This target is a bacterial protein of the GIY-YIG nuclease family, a group best known for enzymes that cut DNA.

Target sequence: MYYIYILKSQNNPKTYVGITTNLERRIQQHNLGYHFYTKRYIPWIYIYSEEVDSRITARTREKYLKSASGRKWISEVLFN

The site combines two kinds of surface. Arg25, Arg26, Gln29, Arg55 and Arg59 lie on helices and make much of it basic, though Glu62 adds an acidic spot. Tyr2, Tyr5, Tyr16 and Ile19 on strands, with Tyr34, His35, Phe36 and Tyr37 in a loop, offer rings and greasy surface.

The binder is a 70-residue minibinder that meets the target mainly through its first two helices. Structures and binding outcomes here all come from computation; none is a laboratory measurement. Each mutant is compared with the reference, the best design so far, which at first is this one.

Starting binder: DEQEFYEKKYKKHKKVVKKAKKGLKEEYKKELKKAVEVAEIVEEEGEDVSPKLKKKYAEIKKEAEEILNQ

Computed backbone of the complex, before any changes:
């Protein structure tokens, strides 16, 4: 069981899209600075997550959310 | 870059695993737990991490877990 998630930095206009099997553990890892992409803009909070049945499906969804179309969806749905 | 970031952490984690195998205690447990946590990130999200480095992390994750669980 995988999750796709979106983080928002609390102190900067930054977001991050990722995947994990454990949402609670993963955000702690981000806020400890263990993740390459998020270590600079700590602290982070979840603004979105969705559950999917496999890592392959999660990766596909993650790639969409990182694309231009996905960023537009994030802007229009999550920040509107 | 992402590969270099995790490779540097791997080298530190590997050294602590080697020391802990010789019978070391509390001061290594924190770093062993960190190695497991970083390995989970690499396993689940490491898109730009080489297959070789992913295998290295899988190995030290297993080793660290064995030491921590006795």

### Mutant 1: positions 1, 37 and 47

Q: Is predicted binding to the target worse or better with D1S, E37M and E47D together?

A: Worse, so the reference stays. On helix 2, Glu37 lies against the target's Arg25, Gln29 and Tyr34 and hydrogen-bonds to Gln29. Met37 keeps Gln29 and Tyr34 but leaves Arg25, probably because it has no charge to offer an arginine. In the loop after the helix, Asp47 gains a salt bridge with Arg59. Residue 1 only grazes Phe36 either way.

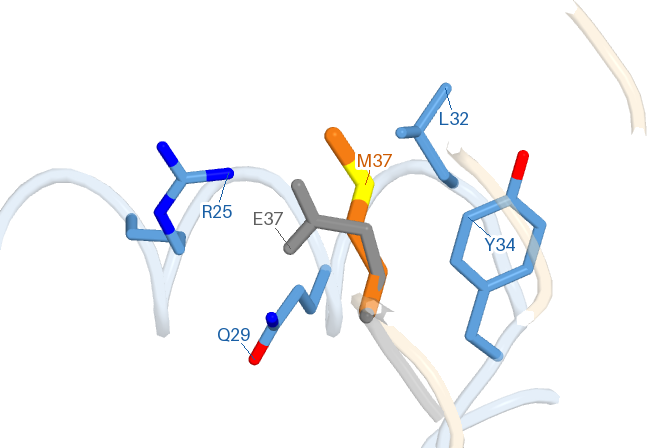
Close-up of E37M, with the old side chain gray, the new one orange and the target's Arg25, Gln29, Leu32 and Tyr34 blue. Dashes in these pictures mark polar contacts in a single prediction; the text goes by what most predictions agree on, which may be fewer bonds.

### Mutant 2: positions 44, 45 and 54

Q: Weaker or stronger: the binder with E44N, E45L and K54P, as modelled?

A: Much weaker, and the reference stays. In the reference, helix 2's Glu44 hydrogen-bonds to the target's Thr20 and Thr21 and pairs with Arg26. Glu45 also pairs with Arg26 and hydrogen-bonds to Tyr5, Tyr16 and His35. The mutant has no reliable predicted placement, so its new contacts can't be read. Leu45 cannot replace those polar bonds, which may be part of the trouble. K54P, on helix 3 away from the target, may also matter.

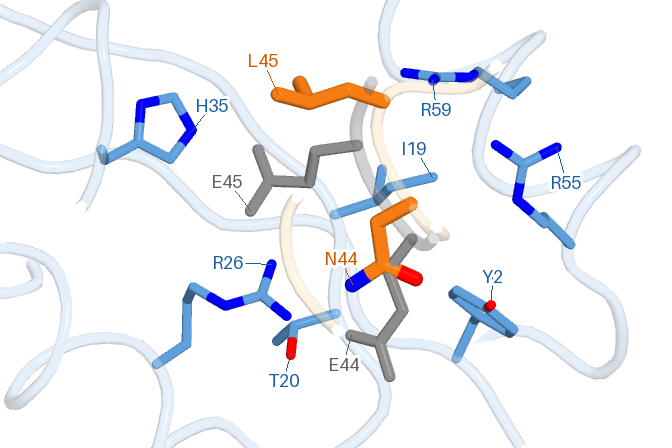
Close-up of E45L and E44N, laid onto the earlier design's pose, near the target's Tyr2, Ile19, Thr20, Arg26, His35, Arg55 and Arg59.

### Mutant 3: positions 2, 40 and 45

Q: Would E2D, E40D and E45D help or hurt the predicted interaction with the target?

A: Hurt; the reference stays. All three replacements keep the negative charge and shorten the side chain. On helix 1, Asp2 keeps Phe36 but loses Tyr37. On helix 2, Asp45 loses Arg26 and His35, while Asp40 keeps its salt bridge with Arg25 and adds one with Arg26. Shorter reach at 2 and 45 is a plausible cause, though the three changes are not separated.

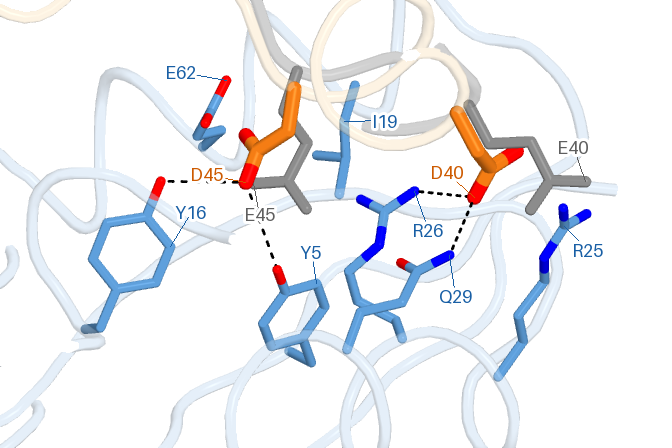
Close-up of E45D and E40D with the target's Tyr5, Tyr16, Ile19, Arg25, Arg26, Gln29 and Glu62.

### Mutant 4: positions 5, 12 and 40

Q: How would you describe the predicted impact of F5Y, K12E and E40D on binding?

A: Positive, most likely, and this mutant becomes the reference. Tyr5, on helix 1, still covers the target's Phe36 and Lys39 but gives up Tyr34 and His35. Asp40 again pairs with both Arg25 and Arg26. Residue 12 touches no target residue before or after. An acid at 40 suits this basic patch, but the same E40D is also in the weaker mutant 3, so it can't be given the credit alone.

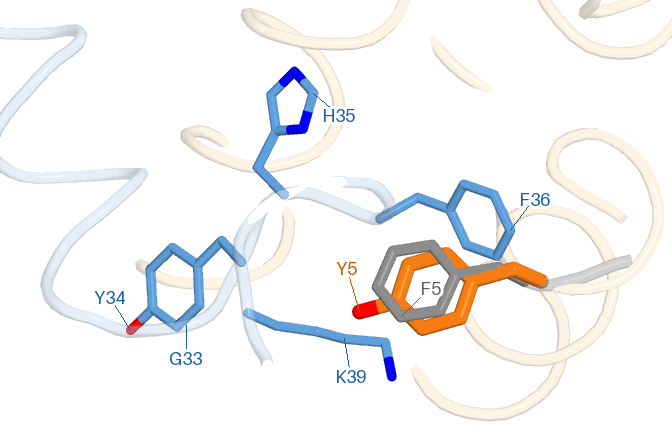
Close-up of F5Y with the target's Gly33, Tyr34, His35, Phe36 and Lys39.

### Mutant 5: positions 37, 40, 44 and 46

Q: Any predicted binding benefit from E37S, D40W, E44Y and G46E?

A: None. Together they are a large liability, and the reference stays. Three helix 2 acids disappear: Glu37 and Asp40, which pair with the target's Arg25, and Glu44, which holds Thr20, Thr21 and Arg26. Gly46, in the loop, only brushes Arg59. No trustworthy pose emerges for the mutant. Trp40 is bulky and uncharged, so it probably cannot stand in for an acid beside arginines.

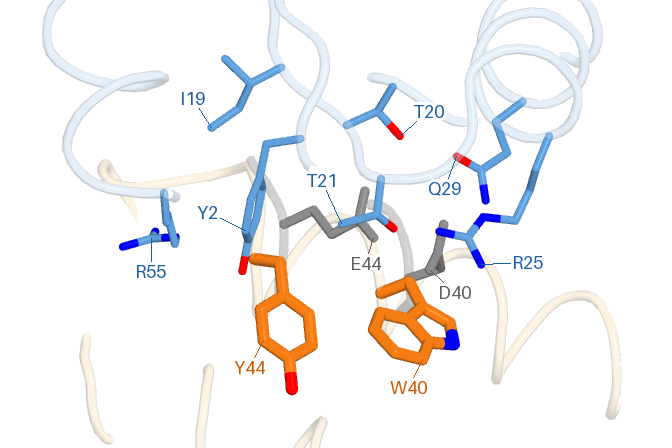
Close-up of E44Y and D40W with the target's Tyr2, Ile19, Thr20, Thr21, Arg25, Gln29 and Arg55.

### Mutant 6: positions 6, 34 and 48

Q: What would you expect if Y6H, K34S and D48N were applied to the binder and modelled against the target?

A: Expect much weaker binding; the reference stays. Tyr6, on helix 1, lies against the target's Phe36 and hydrogen-bonds to its backbone. His6 loses that bond and hardly meets Phe36, perhaps because its ring is smaller. At the start of helix 2, Ser34 still touches Tyr34, and in the loop Asn48 gains a hydrogen bond to Tyr37. Position 6 is therefore the likeliest weak point, but not a proven one.

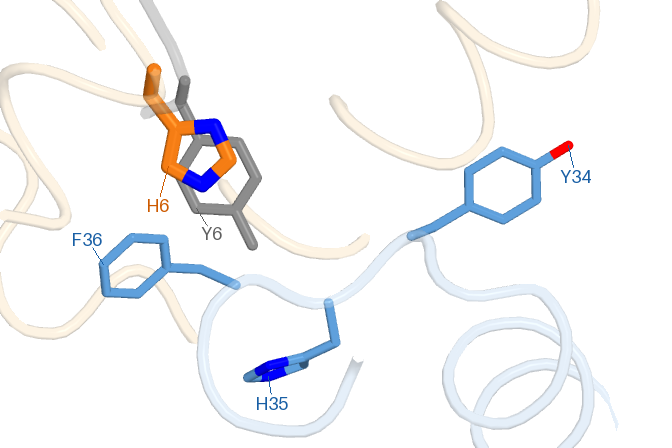
Close-up of Y6H with the target's Tyr34, His35 and Phe36.

### Mutant 7: positions 37, 39, 40 and 47

Q: Is predicted binding worse or better with E37M, A39S, D40E and E47D?

A: Much worse, and the reference stays. Met37 loses the salt bridge with the target's Arg25 while gaining contact with Leu32. Glu40 keeps Arg25 but drops its salt bridge with Arg26. Asp47 still pairs with Arg59, and residue 39 faces no target residue. Removing the charge at 37 is a reasonable suspect, yet most contacts survive and don't fully explain so large a drop.

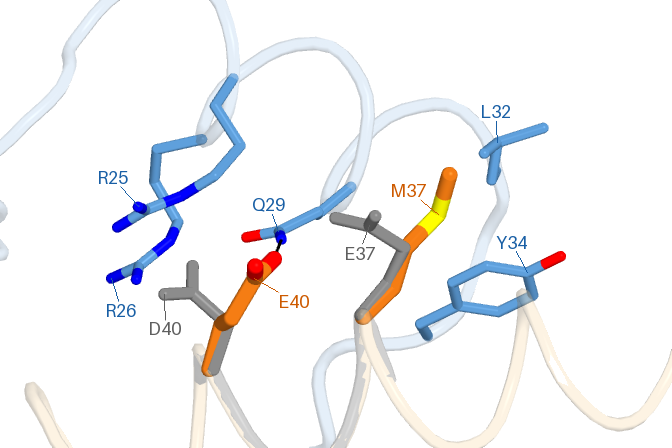
Close-up of D40E and E37M with the target's Arg25, Arg26, Gln29, Leu32 and Tyr34.

### Mutant 8: positions 2, 34 and 44

Q: Weaker or stronger, by prediction: the binder with E2D, K34V and E44P?

A: Much weaker; the reference stays. Glu2 lies against the target's Phe36 and Tyr37, Lys34 against Tyr34, and Glu44 bonds to Thr20, Thr21 and Arg26. The model finds no dependable arrangement for the mutant. Proline tends to disrupt helices, so Pro44, within helix 2, is a plausible culprit, though the other two replacements are not cleared.

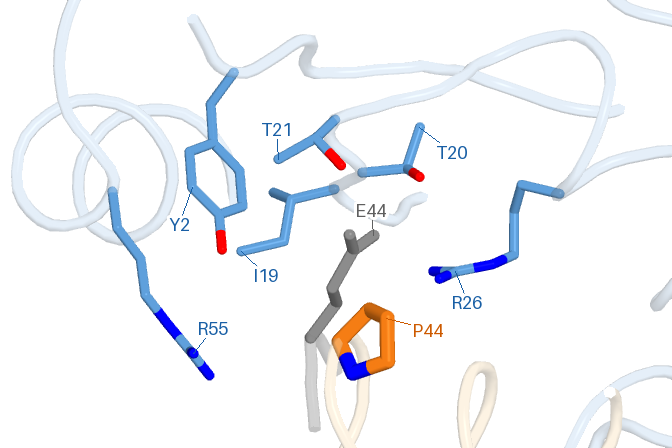
Close-up of E44P, laid onto the earlier design's pose, near the target's Tyr2, Ile19, Thr20, Thr21, Arg26 and Arg55.

### Mutant 9: positions 34, 44 and 45

Q: Would K34Y, E44L and E45Y help or hurt the modelled interaction?

A: Hurt, by a wide margin, so the reference stays. Both acids near the end of helix 2 are lost at once. Glu45 is the one that pairs with the target's Arg26 and bonds to Tyr5, Tyr16 and His35. Tyr45 is larger and uncharged, so it probably fits that role poorly. The predicted pose is too uncertain to show what Leu44 or Tyr34 does.

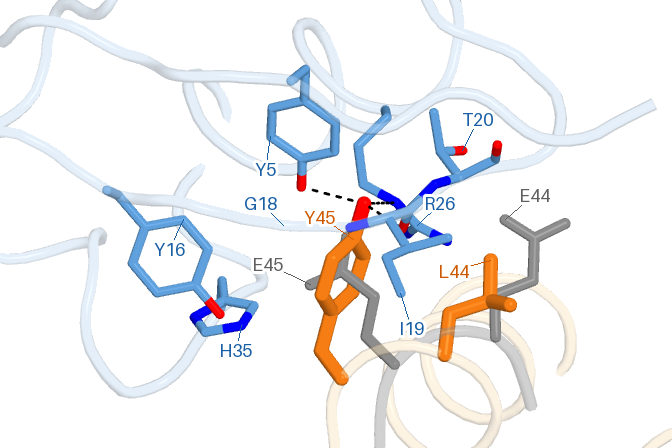
Close-up of E45Y and E44L with the target's Tyr5, Tyr16, Gly18, Ile19, Thr20, Arg26 and His35.

### Mutant 10: positions 1, 37, 41 and 43

Q: How would you describe the predicted impact of D1T, E37Q, I41L and E43D on binding?

A: Strongly negative, most likely; the reference stays. Gln37 still touches the target's Gln29 and Tyr34 but, being neutral, no longer pairs with Arg25. Leu41, also on helix 2, keeps Arg26, Tyr34 and His35 and loses Gln29. Asp43 retains its backbone hydrogen bond to Arg55, and Thr1 merely grazes Phe36. These modest shifts don't account for the size of the drop.

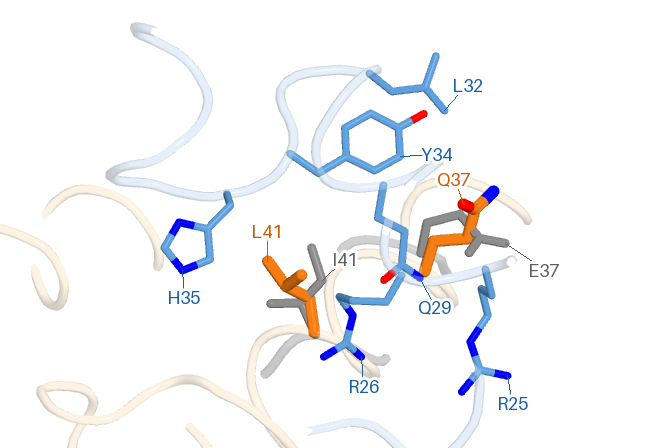
Close-up of I41L and E37Q with the target's Arg25, Arg26, Gln29, Leu32, Tyr34 and His35.

### Mutant 11: positions 1, 37 and 48

Q: Any predicted benefit from D1S, E37D and D48G?

A: Yes, a predicted benefit, and this mutant becomes the reference. Asp37 keeps a hydrogen bond to the target's Gln29 and its contact with Tyr34, but loses the direct salt bridge with Arg25. It does keep a negative charge in that basic neighborhood. Gly48 gives up a faint touch on Tyr37, and Ser1 still grazes Phe36. Elsewhere, Tyr5 gains a hydrogen bond to the backbone of Tyr34. The contacts don't clearly explain the gain.

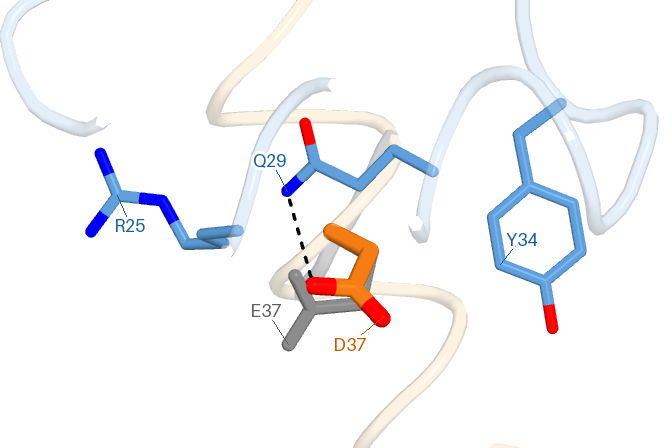
Close-up of E37D with the target's Arg25, Gln29 and Tyr34.

### Mutant 12: positions 2, 5, 38 and 44

Q: What would you expect if E2D, Y5W, V38I and E44R were modelled together against the target?

A: Expect much weaker binding; the reference stays. Glu44 holds the target's Thr20 and Thr21 and pairs with Arg25 and Arg26. Arg44 makes only faint contacts there, likely because it brings positive charge to a positive patch. Asp2 loses Tyr37, and Trp5 loses the hydrogen bond to Tyr34's backbone but still covers Phe36 and Lys39. Ile38 keeps Tyr34.

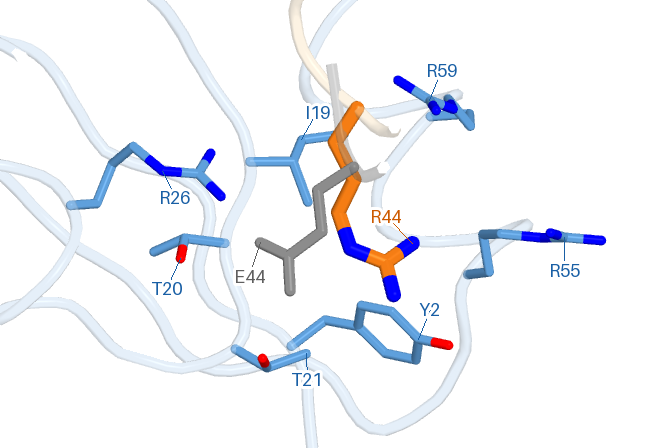
Close-up of E44R with the target's Tyr2, Ile19, Thr20, Thr21, Arg26, Arg55 and Arg59.

### Mutant 13: positions 9, 31, 40 and 44

Q: Is predicted binding worse or better with K9L, E31L, D40E and E44L?

A: Better, and this mutant becomes the reference. Leu44 gives up the hydrogen bonds to the target's Thr20 and Thr21 and the salt bridges with Arg25 and Arg26. In return it lies against Tyr2, Ile19, Thr20 and Arg55, where a greasy side chain plausibly suits the greasy surface. Glu40 keeps Arg25 and Gln29. Residues 9 and 31 touch no target residue, so any effect they have isn't visible in the contacts.

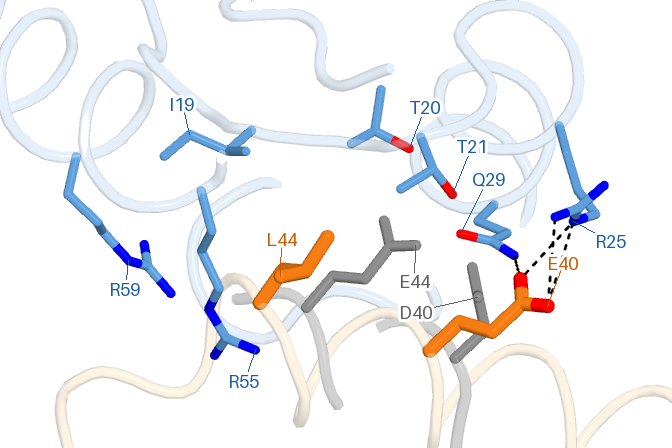
Close-up of E44L and D40E with the target's Ile19, Thr20, Thr21, Arg25, Gln29, Arg55 and Arg59.

### Mutant 14: positions 40, 41, 44 and 47

Q: Weaker or stronger, as predicted: the binder with E40A, I41L, L44M and E47Q?

A: Weaker; the reference stays. Ala40 loses the salt bridge with the target's Arg25 and the hydrogen bond to Gln29, as expected of a small, uncharged side chain. Met44 keeps Tyr2, Ile19 and Thr20 but leaves Arg55. Gln47 loses a salt bridge with Lys66. Leu41 holds all of Ile41's contacts, so the contacts give no reason to blame it.

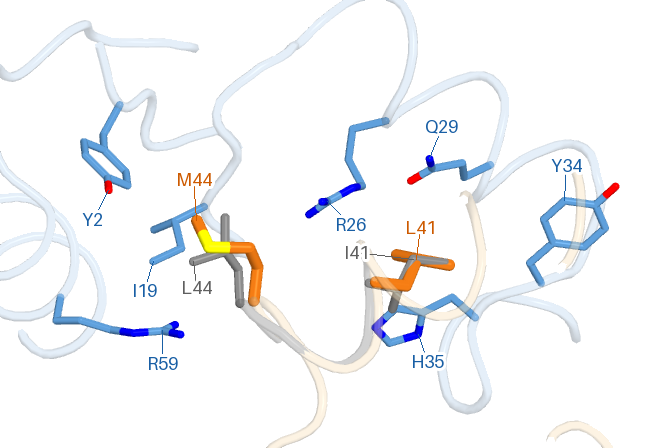
Close-up of L44M and I41L with the target's Tyr2, Ile19, Arg26, Gln29, Tyr34, His35 and Arg59.

### Mutant 15: positions 40, 43, 44 and 45

Q: Would E40A, E43R, L44Q and E45K help or hurt the predicted interaction?

A: Hurt, severely, so the reference stays. Three acids leave helix 2, two of them for basic residues. Glu45 pairs with the target's Arg26, and Lys45 would probably repel it. Gln44 is more polar than the leucine that covers Tyr2 and Ile19. With no credible pose for the mutant, the damage can't be divided among the four.

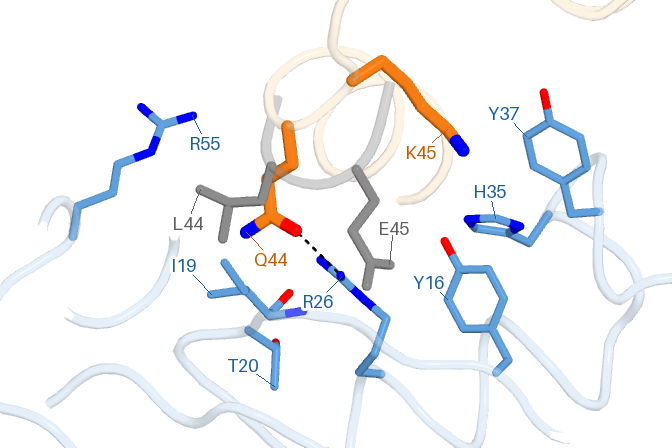
Close-up of E45K and L44Q with the target's Tyr16, Ile19, Thr20, Arg26, His35, Tyr37 and Arg55.

### Mutant 16: positions 37, 41 and 47

Q: How would you describe the predicted impact of D37N, I41S and E47H?

A: Strongly negative, most likely; the reference stays. Ile41 nestles among the target's Arg26, Gln29, Tyr34 and His35. Ser41 keeps only a hydrogen bond to Arg26, probably because it is too small and polar to fill that space. Asn37 still bonds to Gln29 but loses Tyr34 and its charge. His47 trades the salt bridge with Lys66 for contacts with Arg59 and Glu62.

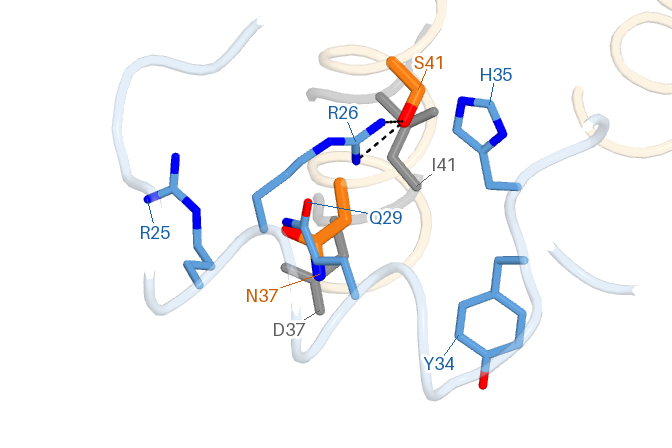
Close-up of D37N and I41S with the target's Arg25, Arg26, Gln29, Tyr34 and His35.

### The final reference

Mutant 13 is the overall best, with predicted binding far stronger than the starting design's.

Final binder: SEQEYYEKLYKEHKKVVKKAKKGLKEEYKKLLKKAVDVAEIVELEGEGVSPKLKKKYAEIKKEAEEILNQ

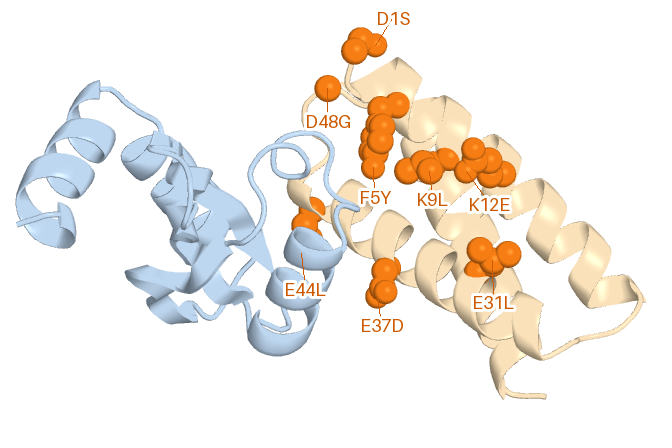
The whole final complex, with the target pale blue, the binder pale orange and the side chains that differ from the start shown as orange spheres.

### What this target wants from a binder

Q: Which positions carry the interface, and what does each need?

A: The predictions favor acids on helix 2 facing the target's arginines. Position 40 accepts Glu or Asp, and both occur in improved mutants; Ala and Trp occur only in weaker ones. Position 37 also favors an acid, since Met, Ser, Gln and Asn all appear in losing sets. Position 45 favors Glu specifically: Asp, Leu, Tyr and Lys all accompany losses.

Position 44 seems to want a greasy side chain of moderate size against Tyr2 and Ile19. Leu is in the best design, though it also appears in a failed mutant alongside E45Y and K34Y. Pro and Arg there look best avoided. Ile at 41 is the safest choice, with Ser the more doubtful alternative and Leu unresolved.

On helix 1, the predictions favor Tyr at 5 and 6 around Phe36, and Glu at 2, which reaches Tyr37. Because every mutant combines several replacements, these are leanings rather than isolated effects. The broad pattern is acid toward the arginines, greasy or aromatic surface toward the tyrosines and Phe36, and no added positive charge near Arg26, Arg55 and Arg59.